Interviewer: The target is a polyketide cyclase/dehydrase from Alishewanella: MPLVNYRVKVHASANKLWDMMLDKMRRPDKYVPGIVRVAILREHSANCIEREMETAQGKVIRELIVAEPLTLTVIFKSYQDEVYSGFVTNTIFEEDDGVYLDYTLNWTLKPGKSAAQPDSFWQETIKNAVLHAKQLAES

The starting binder is an antibody Fv: VH: EVQLVQSGAEVKKPGSSVKVSCKASGYNITKYYMHWVRQAPGQGLEWIGEILASFDYINYNQKFKDRATLTVDKSTSTAYMELSSLRSEDTAVYYCARSLRGFYDPTGFDIWGQGTLVTVSS VL: DIQMTQSPSSVSASVGDRVTITCKASQGINSNRAWYQQKPGKSPKLLIYAGDKLQSGVPSRFSDSGSGTDFTLTISSLQPEDFATYFCQQYYERPYTFGGGTKVEIK

Predicted structure:
């Protein structure tokens, strides 16, 4: 039952980071290592899409994605996944000492399913993903 | 073309150390795990550890944690494995191998170095 | 540590034969497994990963079938270039571990 997060300080403006998060929702291949195909299945609005992507290992991932500019949050809600239901959030925090990026993964197992990976795998995945976004923002 | 090219064979005395290099070309070394695996003569494969250089993320097989050191020089795209306090049972071919840093699923070791024979004898 | 038990240790076969190699994990590893081919004096070569996915450039005569603990590499019609040693691997949990190997020899 992975509920994991990682938060890091980013030496970039909140506006730059937000533009990157919006670009990532449409072009995850530029930000997420191992994505080889991206398709926008449906566009409900500029800030609400259904997206399919495929990993280099052949895994297909479908998400309903909503970007909320007032909370500086993008929500990725998975659907048609065989094992898990749940969501990931990417949230920008503006604090007195700088800008922070938080990724949170909150998934639950579907009835009768076994975990696809150990819990430590998802913690590592989220940590690596947010650190990769930080690296791109600061370059 | 993606390649991993390792340093040449070494002959070492017991109690000494060896440092094997693995130069990556054709890809960004920081985007993949680099693994080290050894194979004693006539034996199977044994995982030593891994390093993900972009975040100083290193995992060792517990068997080697006190003697092995994994590093990466990003400027030369070269990974290193150092093994100290060598014994005769450390005689093996040492391989570097990469695996993709997958967000959703892990993967196998898709590219291997040619191997480096390390012989430990008195 | 997850123990990988591979059998048989060797098999003698002729060109055109179907060859099967089995591997058993000491606990569930899901699809976090791979098969490697190694020829004498050479490094291992990835054949199959993520359960049953063929690495690019690997012929379709190689396949994996089975569960998260018991699985089999099949070579449907053995070719001259397939005489080698084969290893299974788990990458579900650290330390990553390999089977003891199966040498496929010409009969």
């Amino acid at each position: 039952m992975p509920l994991v997060n990682y938060r890091v300080k980013v030496h970039a403006s909140a506006n730059k980071l937000w533009d990157m998060m919006l670009d990532k929702m449409r072009r995850p291949d530029k930000y997420v290592p191992g994505i080889v195909r991206v398709a926008i299945l449906r566009e409900h609005s500029a800030n609400c899409i259904e997206r399919e992507m495929e990993t280099a290992q052949g895994k297909v991932i479908r998400e309903l994605i909503v970007a909320e500019p007032l909370t500086l949050t993008v929500i990725f809600k998975s659907y048609q996944d065989e094992v898990y239901s749940g969501f990931v959030t990417n949230t920008i925090f503006e604090e007195d000492d700088g800008v922070y990026l938080d990724y949170t993964l909150n998934w639950t197992l579907k009835p009768g399913k076994s975990a696809a990976q150990p819990d430590s795998f998802w913690q590592e995945t989220i940590k690596n993903a947010v650190l990769h976004a930080k690296q791109l923002a600061e370059s | 073309e993606v390649q991993l090219v390792q340093s040449g064979a070494e002959v070492k005395k017991p109690g000494s150390s060896v440092k094997v290099s693995c130069k990556a070309s054709g890809y960004n070394i920081t985007k993949y795990y680099m693994h080290w695996v050894r194979q004693a003569p006539g034996q199977g494969l044994e995982w030593i550890g891994e390093i993900l250089a972009s975040f100083d993320y290193i995992n060792y097989n517990q068997k080697f944690k006190d003697r092995a050191t994994l590093t990466v020089d990003k400027s030369t795209s070269t990974a290193y494995m150092e093994l100290s306090s060598l014994r005769s049972e450390d005689t093996a071919v040492y391989y570097c191998a990469r695996s993709l840093r997958g967000f959703y699923d892990p993967t196998g070791f898709d590219i291997w170095g040619q191997g480096t024979l390390v012989t430990v004898s008195s | 540590d997850i123990q990988m038990t591979q059998s048989p240790s060797s098999v003698s076969a002729s060109v055109g034969d179907r060859v099967t190699i089995t591997c058993k994990a000491s606990q569930g590893i899901n699809s976090n497994r791979a098969w490697y081919q190694q020829k004498p004096g050479k490094s291992p070569k990835l054949l199959i990963y993520a359960g049953d996915k063929l690495q690019s450039g690997v012929p379709s005569r190689f396949s994996d079938s089975g569960s998260g603990t018991d699985f089999t590499l099949t070579i449907s019609s053995l070719q001259p270039e397939d005489f080698a040693t084969y290893f299974c691997q788990q990458y579900y949990e650290r330390p990553y571990t390999f089977g003891g190997g199966t040498k496929v020899e010409i009969k």

Where do they meet?

Designer: On the target's helical stretch from Phe121 to Gln135, strand residues including Met53 and Ile61, and neighbouring loops. Binder residues are labelled VH or VL and numbered sequentially along each chain; unlabelled residues are the target's. Every structure and outcome here is computed, with no experimental confirmation.

Interviewer: As a first step, does VH p.Tyr104Ile with VH p.Asp105Glu help or hurt?

Designer: It hurts predicted binding badly. In CDR-H3, VH Tyr104 lies against Ile35, Met53, Thr55, Lys59 and Ile61, while VH Asp105 touches Gln57. Isoleucine may underfill that largely nonpolar patch, but the variant has no reliable placement, and neither mutation can be blamed alone.

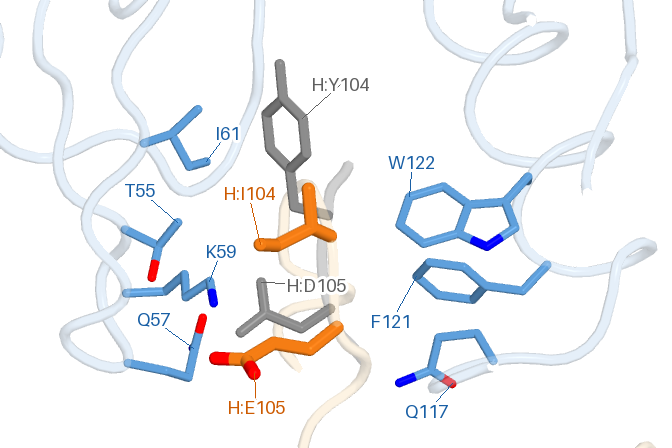
VH p.Tyr104Ile and p.Asp105Glu near Thr55, Gln57, Lys59 and Ile61, with old side chains gray, new ones orange and target residues blue. Here and below, any dashes link polar atoms that lie close in one sampled model; a bond that most other predictions lack is treated as absent in the text.

Interviewer: Is VL p.Asn30Phe expected to keep, gain or lose binding?

Designer: It is expected to lose a great deal. VL Asn30, in CDR-L1, hydrogen-bonds to the backbone of Ala115 and Ala116. A phenyl ring cannot make those bonds, which may explain why no convincing complex emerges.

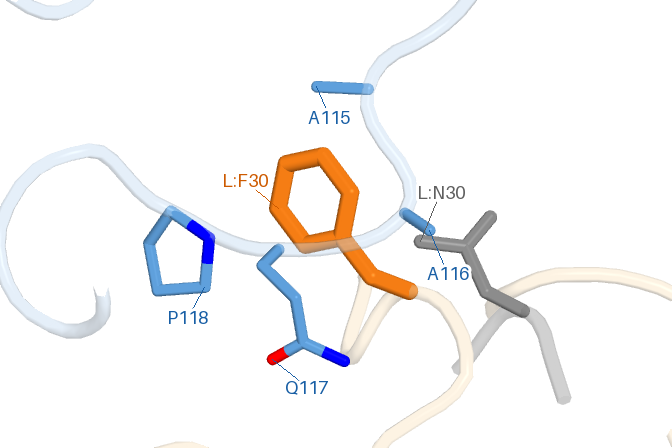
VL p.Asn30Phe beside the target loop from Ala115 to Pro118.

Interviewer: Is weaker binding expected from VH p.Phe55Arg with VL p.Asn30Val?

Designer: Yes, far weaker binding is predicted. VH Phe55, in CDR-H2, rests on Asn128 and Leu131. Arginine would bring charge beside that leucine, and valine lacks the bonding amide of VL Asn30. Either could matter, as the variant's position is uncertain.

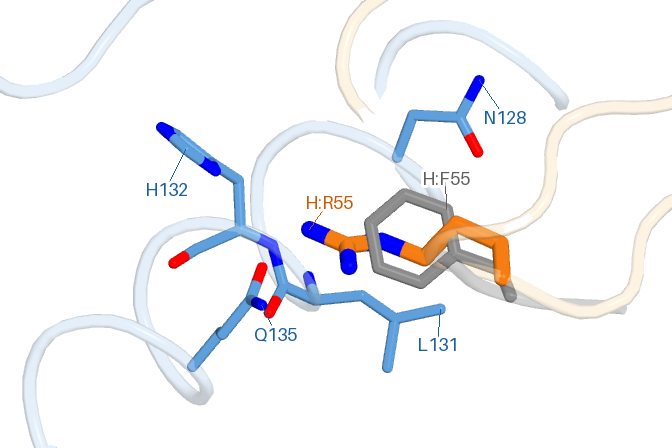
VH p.Phe55Arg, overlaid on the earlier design's pose, near Asn128 and Leu131.

Interviewer: Would VH p.Ser54Leu with VH p.Phe55Val make the binder better?

Designer: Probably, yes, and the pair becomes the running best. VH Ser54 has no consistent contact, whereas leucine leans on His132 and its backbone hydrogen-bonds to Gln135. VH Val55 still covers Asn128 and Leu131. Elsewhere, VH Tyr104 trades Ile35 for Trp122, and VL Lys53 leaves Gln57. Wider coverage of the helix may explain the gain, which belongs to the mutations jointly.

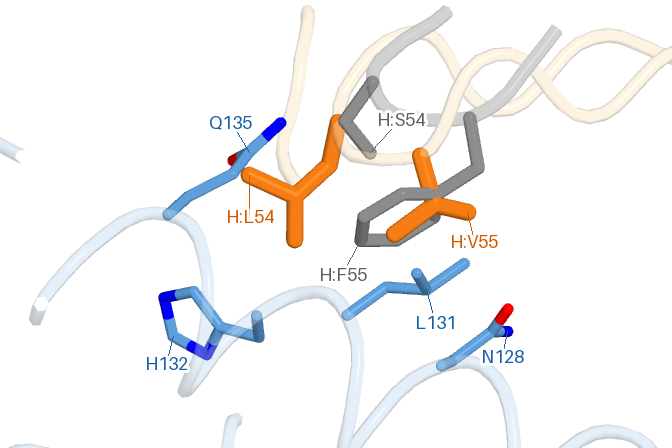
VH p.Ser54Leu and p.Phe55Val beside Asn128, Leu131, His132 and Gln135.

Interviewer: Does VH p.Arg101Ile with VH p.Pro106Asp improve binding, or is it a liability?

Designer: It's a large predicted liability. Within CDR-H3, VH Arg101 only grazes Thr125 and Asn128, while VH Pro106 sits against Gln117 and Phe121. Aspartate could loosen the loop and put charge beside an aromatic ring, but without a dependable structure or separate mutations, that remains conjecture.

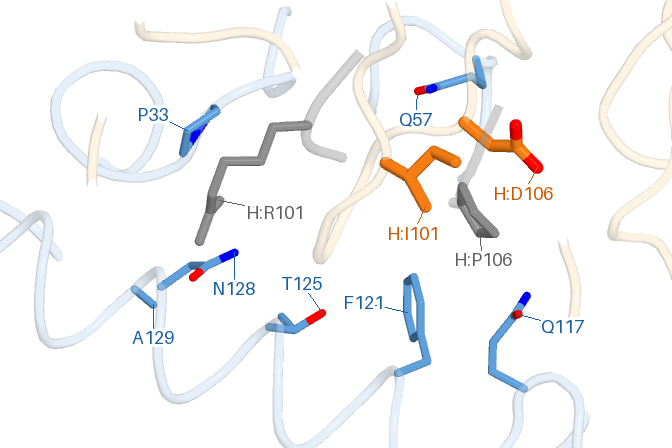
VH p.Arg101Ile and p.Pro106Asp, overlaid on the earlier design's pose, near Gln117, Phe121, Thr125 and Asn128.

Interviewer: What verdict would you give VH p.Tyr57Thr?

Designer: Very favourable; predicted binding rises sharply, and the mutation is carried forward. By this step VH Tyr57, in CDR-H2, has no stable hold on the target. Threonine hydrogen-bonds to Asn128, apparently because its shorter side chain puts a hydroxyl where that amide can meet it.

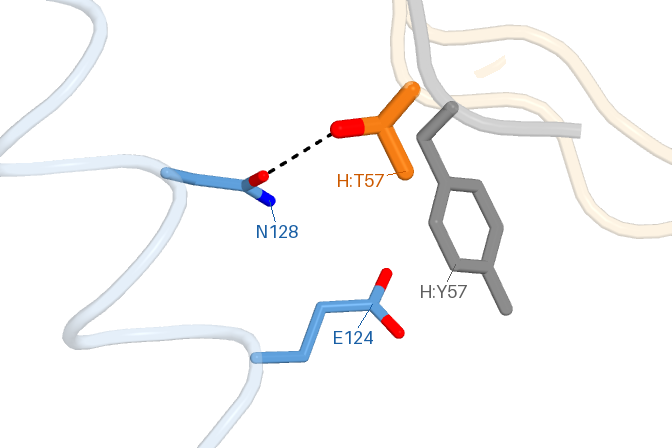
VH p.Tyr57Thr near Glu124 and Asn128.

Interviewer: Does VL p.Asn32His help or hurt?

Designer: It hurts greatly in the prediction. VL Asn32, in CDR-L1, hydrogen-bonds to Gln117, and histidine keeps a bond while adding packing, so the local contacts don't explain the drop. The larger ring may shift its neighbours: VH Pro106 loses its packing against Gln117 and VH Arg101 against Glu124, although VL Tyr49 gains Gln57.

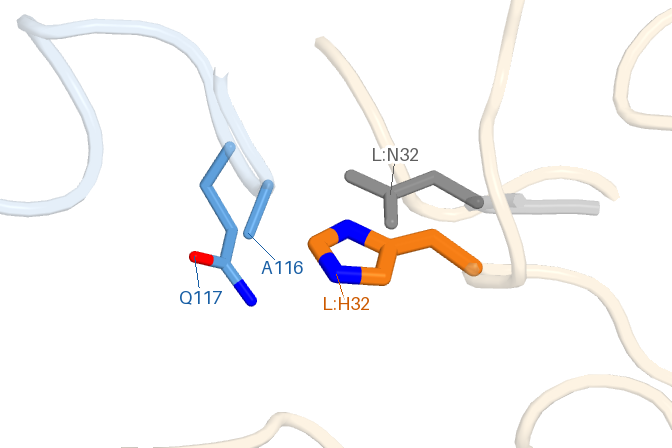
VL p.Asn32His beside Ala116 and Gln117.

Interviewer: Should VH p.Tyr104Trp keep, gain or lose binding?

Designer: It is expected to keep it, and the running best stays as it is. Tryptophan retains Met53, Lys59 and Ile61 but gives up Thr55 and Trp122, while VH Phe103 picks up target Leu105 and Trp122. The patch seems to accept either large aromatic ring.

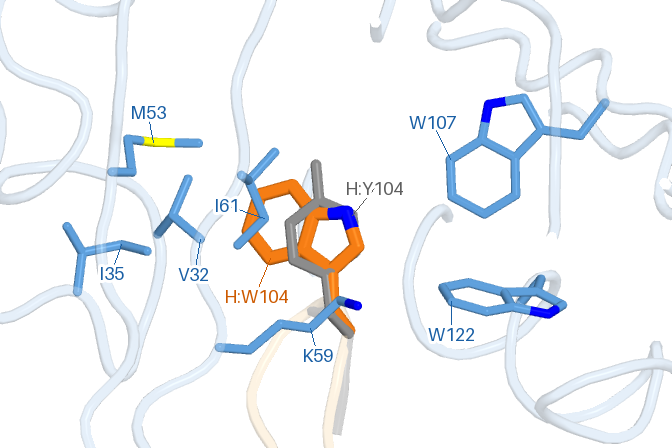
VH p.Tyr104Trp among Met53, Lys59, Ile61 and Trp122.

Interviewer: Would one expect VH p.Val55Phe with VH p.Tyr104Asp to bind less well than the running best?

Designer: Yes, much weaker binding is predicted. Phenylalanine touches Asn128, Leu131 and His132, as valine does. Aspartate forms a salt bridge with Lys59 but abandons Met53, Thr55 and Ile61, and VH Thr57 loses its bond to Asn128. A charge pair seems poor compensation for aromatic packing, though either mutation may contribute.

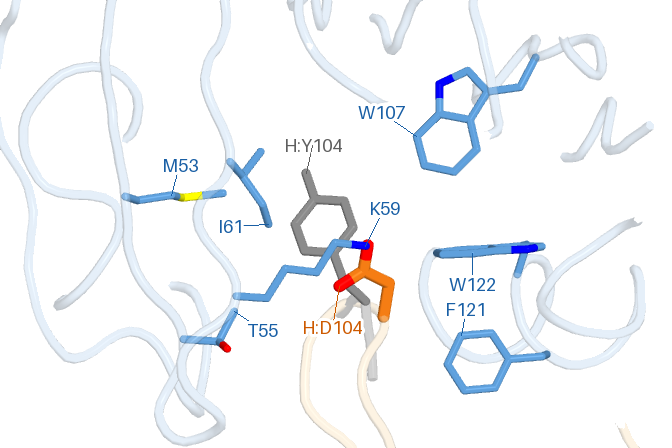
VH p.Tyr104Asp near Met53, Thr55, Lys59, Ile61 and Trp122.

Interviewer: Would VL p.Asn30Arg make the binder better?

Designer: Probably not; it looks worse. Arginine still bonds to the backbone of Ala115 but misses Ala116, and a contact gained between VL Tyr49 and Gln57 doesn't make up the difference. Asparagine's compact amide appears better matched to this loop.

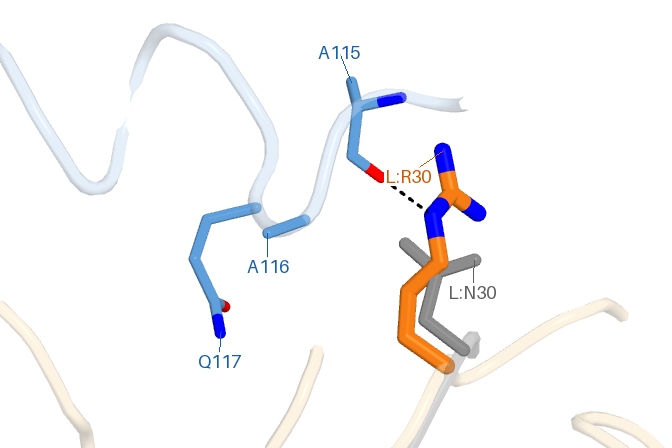
VL p.Asn30Arg beside Ala115, Ala116 and Gln117.

Interviewer: Does VH p.Lys31Arg improve binding, or is it a liability?

Designer: Neither; it's predicted to be neutral and is not kept. VH Lys31, in CDR-H1, has no regular partner, while arginine hydrogen-bonds to His132. That bond may only repay the cost of ordering a flexible side chain and displacing water.

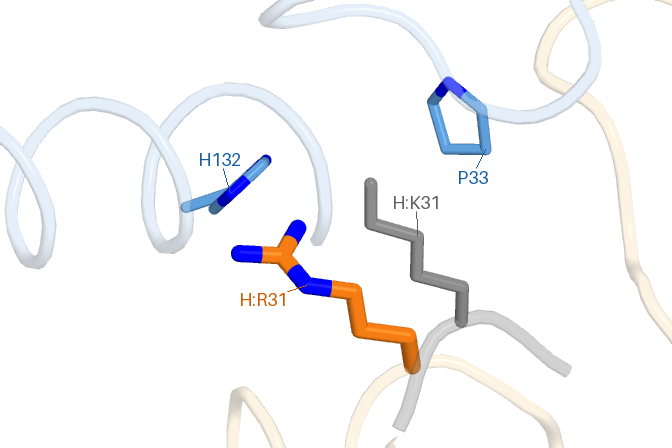
VH p.Lys31Arg near Pro33 and His132.

Interviewer: What is your verdict on VH p.Arg101Tyr?

Designer: Favourable; modelled binding goes up, giving a new running best. Going into this step, VH Arg101 touches Phe121 and Glu124, forms a salt bridge with Glu124, and hydrogen-bonds to Thr125 and the backbone of Phe121. Tyrosine exchanges all that for packing against Pro33 and Asn128. The contacts alone don't explain the gain, though aromatic rings suit proline and may be cheaper to bury than a charge.

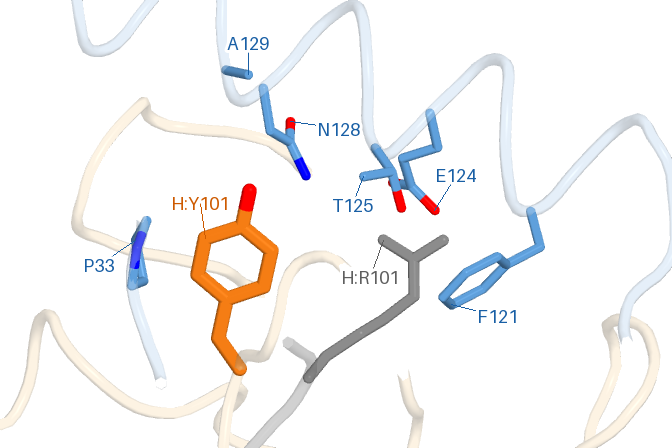
VH p.Arg101Tyr among Pro33, Phe121, Glu124, Thr125 and Asn128.

Interviewer: Does VH p.Thr57Ala with VH p.Pro106Leu help or hurt?

Designer: It hurts computed binding. Alanine lacks threonine's hydroxyl, so it merely brushes Asn128, and it leaves Glu124. Leucine keeps Phe121 but loses Gln117. Asn128 also loses its bond with VH Tyr33 and its contact with VH Tyr101, and the backbone of VH Phe103 releases Thr125. The hold on the helix seems to loosen broadly, with each mutation's share unknown.

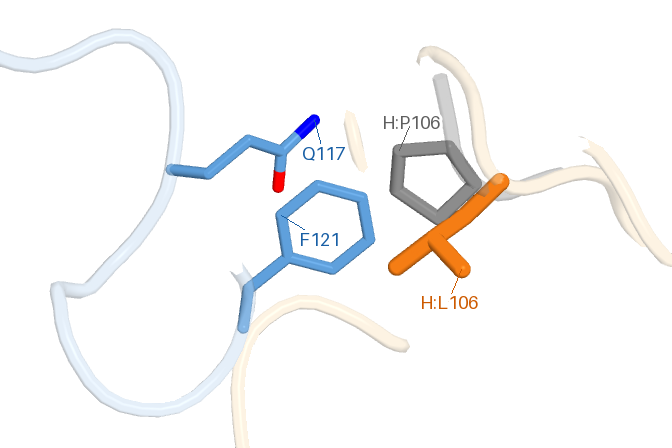
VH p.Pro106Leu beside Gln117 and Phe121.

Interviewer: Is VH p.Leu54Tyr expected to keep, gain or lose binding?

Designer: It is predicted to lose binding. Tyrosine lies against His132 and Gln135, but the backbone hydrogen bond from VH Leu54 to Gln135 disappears. The bulkier ring may push the loop out of bonding position.

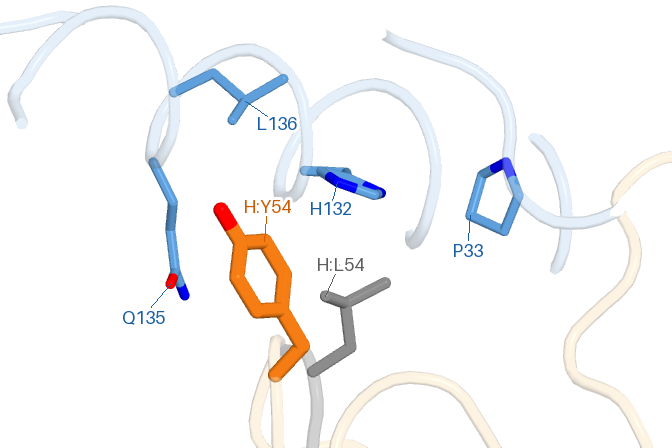
VH p.Leu54Tyr near His132 and Gln135.

Interviewer: Which design ranks best overall?

Designer: The one carrying VH p.Ser54Leu, p.Phe55Val, p.Tyr57Thr and p.Arg101Tyr, with VL unchanged. It is predicted to bind far better than the start, through a confidently modelled interface: VH: EVQLVQSGAEVKKPGSSVKVSCKASGYNITKYYMHWVRQAPGQGLEWIGEILALVDTINYNQKFKDRATLTVDKSTSTAYMELSSLRSEDTAVYYCARSLYGFYDPTGFDIWGQGTLVTVSS VL: DIQMTQSPSSVSASVGDRVTITCKASQGINSNRAWYQQKPGKSPKLLIYAGDKLQSGVPSRFSDSGSGTDFTLTISSLQPEDFATYFCQQYYERPYTFGGGTKVEIK

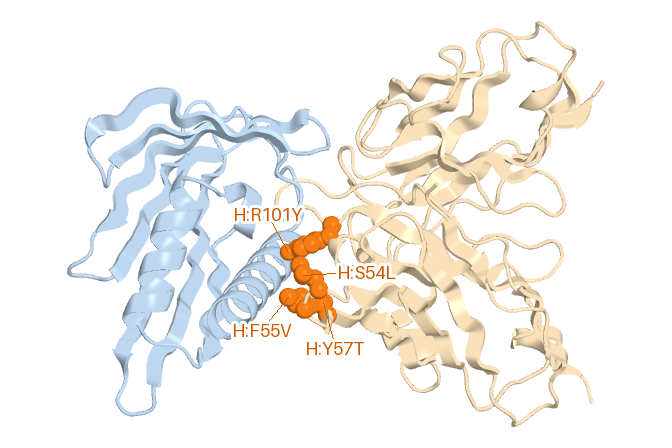
The whole final complex, with the target pale blue, the binder pale orange and side chains that differ from the start as orange spheres.

Interviewer: What does this target want from a binder?

Designer: Along the helix, the predictions favour aliphatic side chains at VH 54 and 55 against Leu131 and His132, a small hydroxyl at VH 57 for Asn128, and tyrosine at VH 101 against Pro33 and Asn128. On the strands, they favour a large aromatic at VH 104. Around the loop from Ala115 to Gln117, they favour asparagines at VL 30 and 32, and probably proline at VH 106, which changes only in paired mutations.

VH Phe103 against Val32 and Ile126, VL Tyr92 against Pro118, and the salt bridge from VL Arg94 to Glu124 also support the modelled interface, though no step varies them.

The predictions argue against bulkier replacements for the two VL asparagines, tyrosine at VH 54 and, on paired evidence, nonaromatic residues at VH 104. An added hydrogen bond or salt bridge is no guarantee of better predicted binding, especially when nearby packing is lost.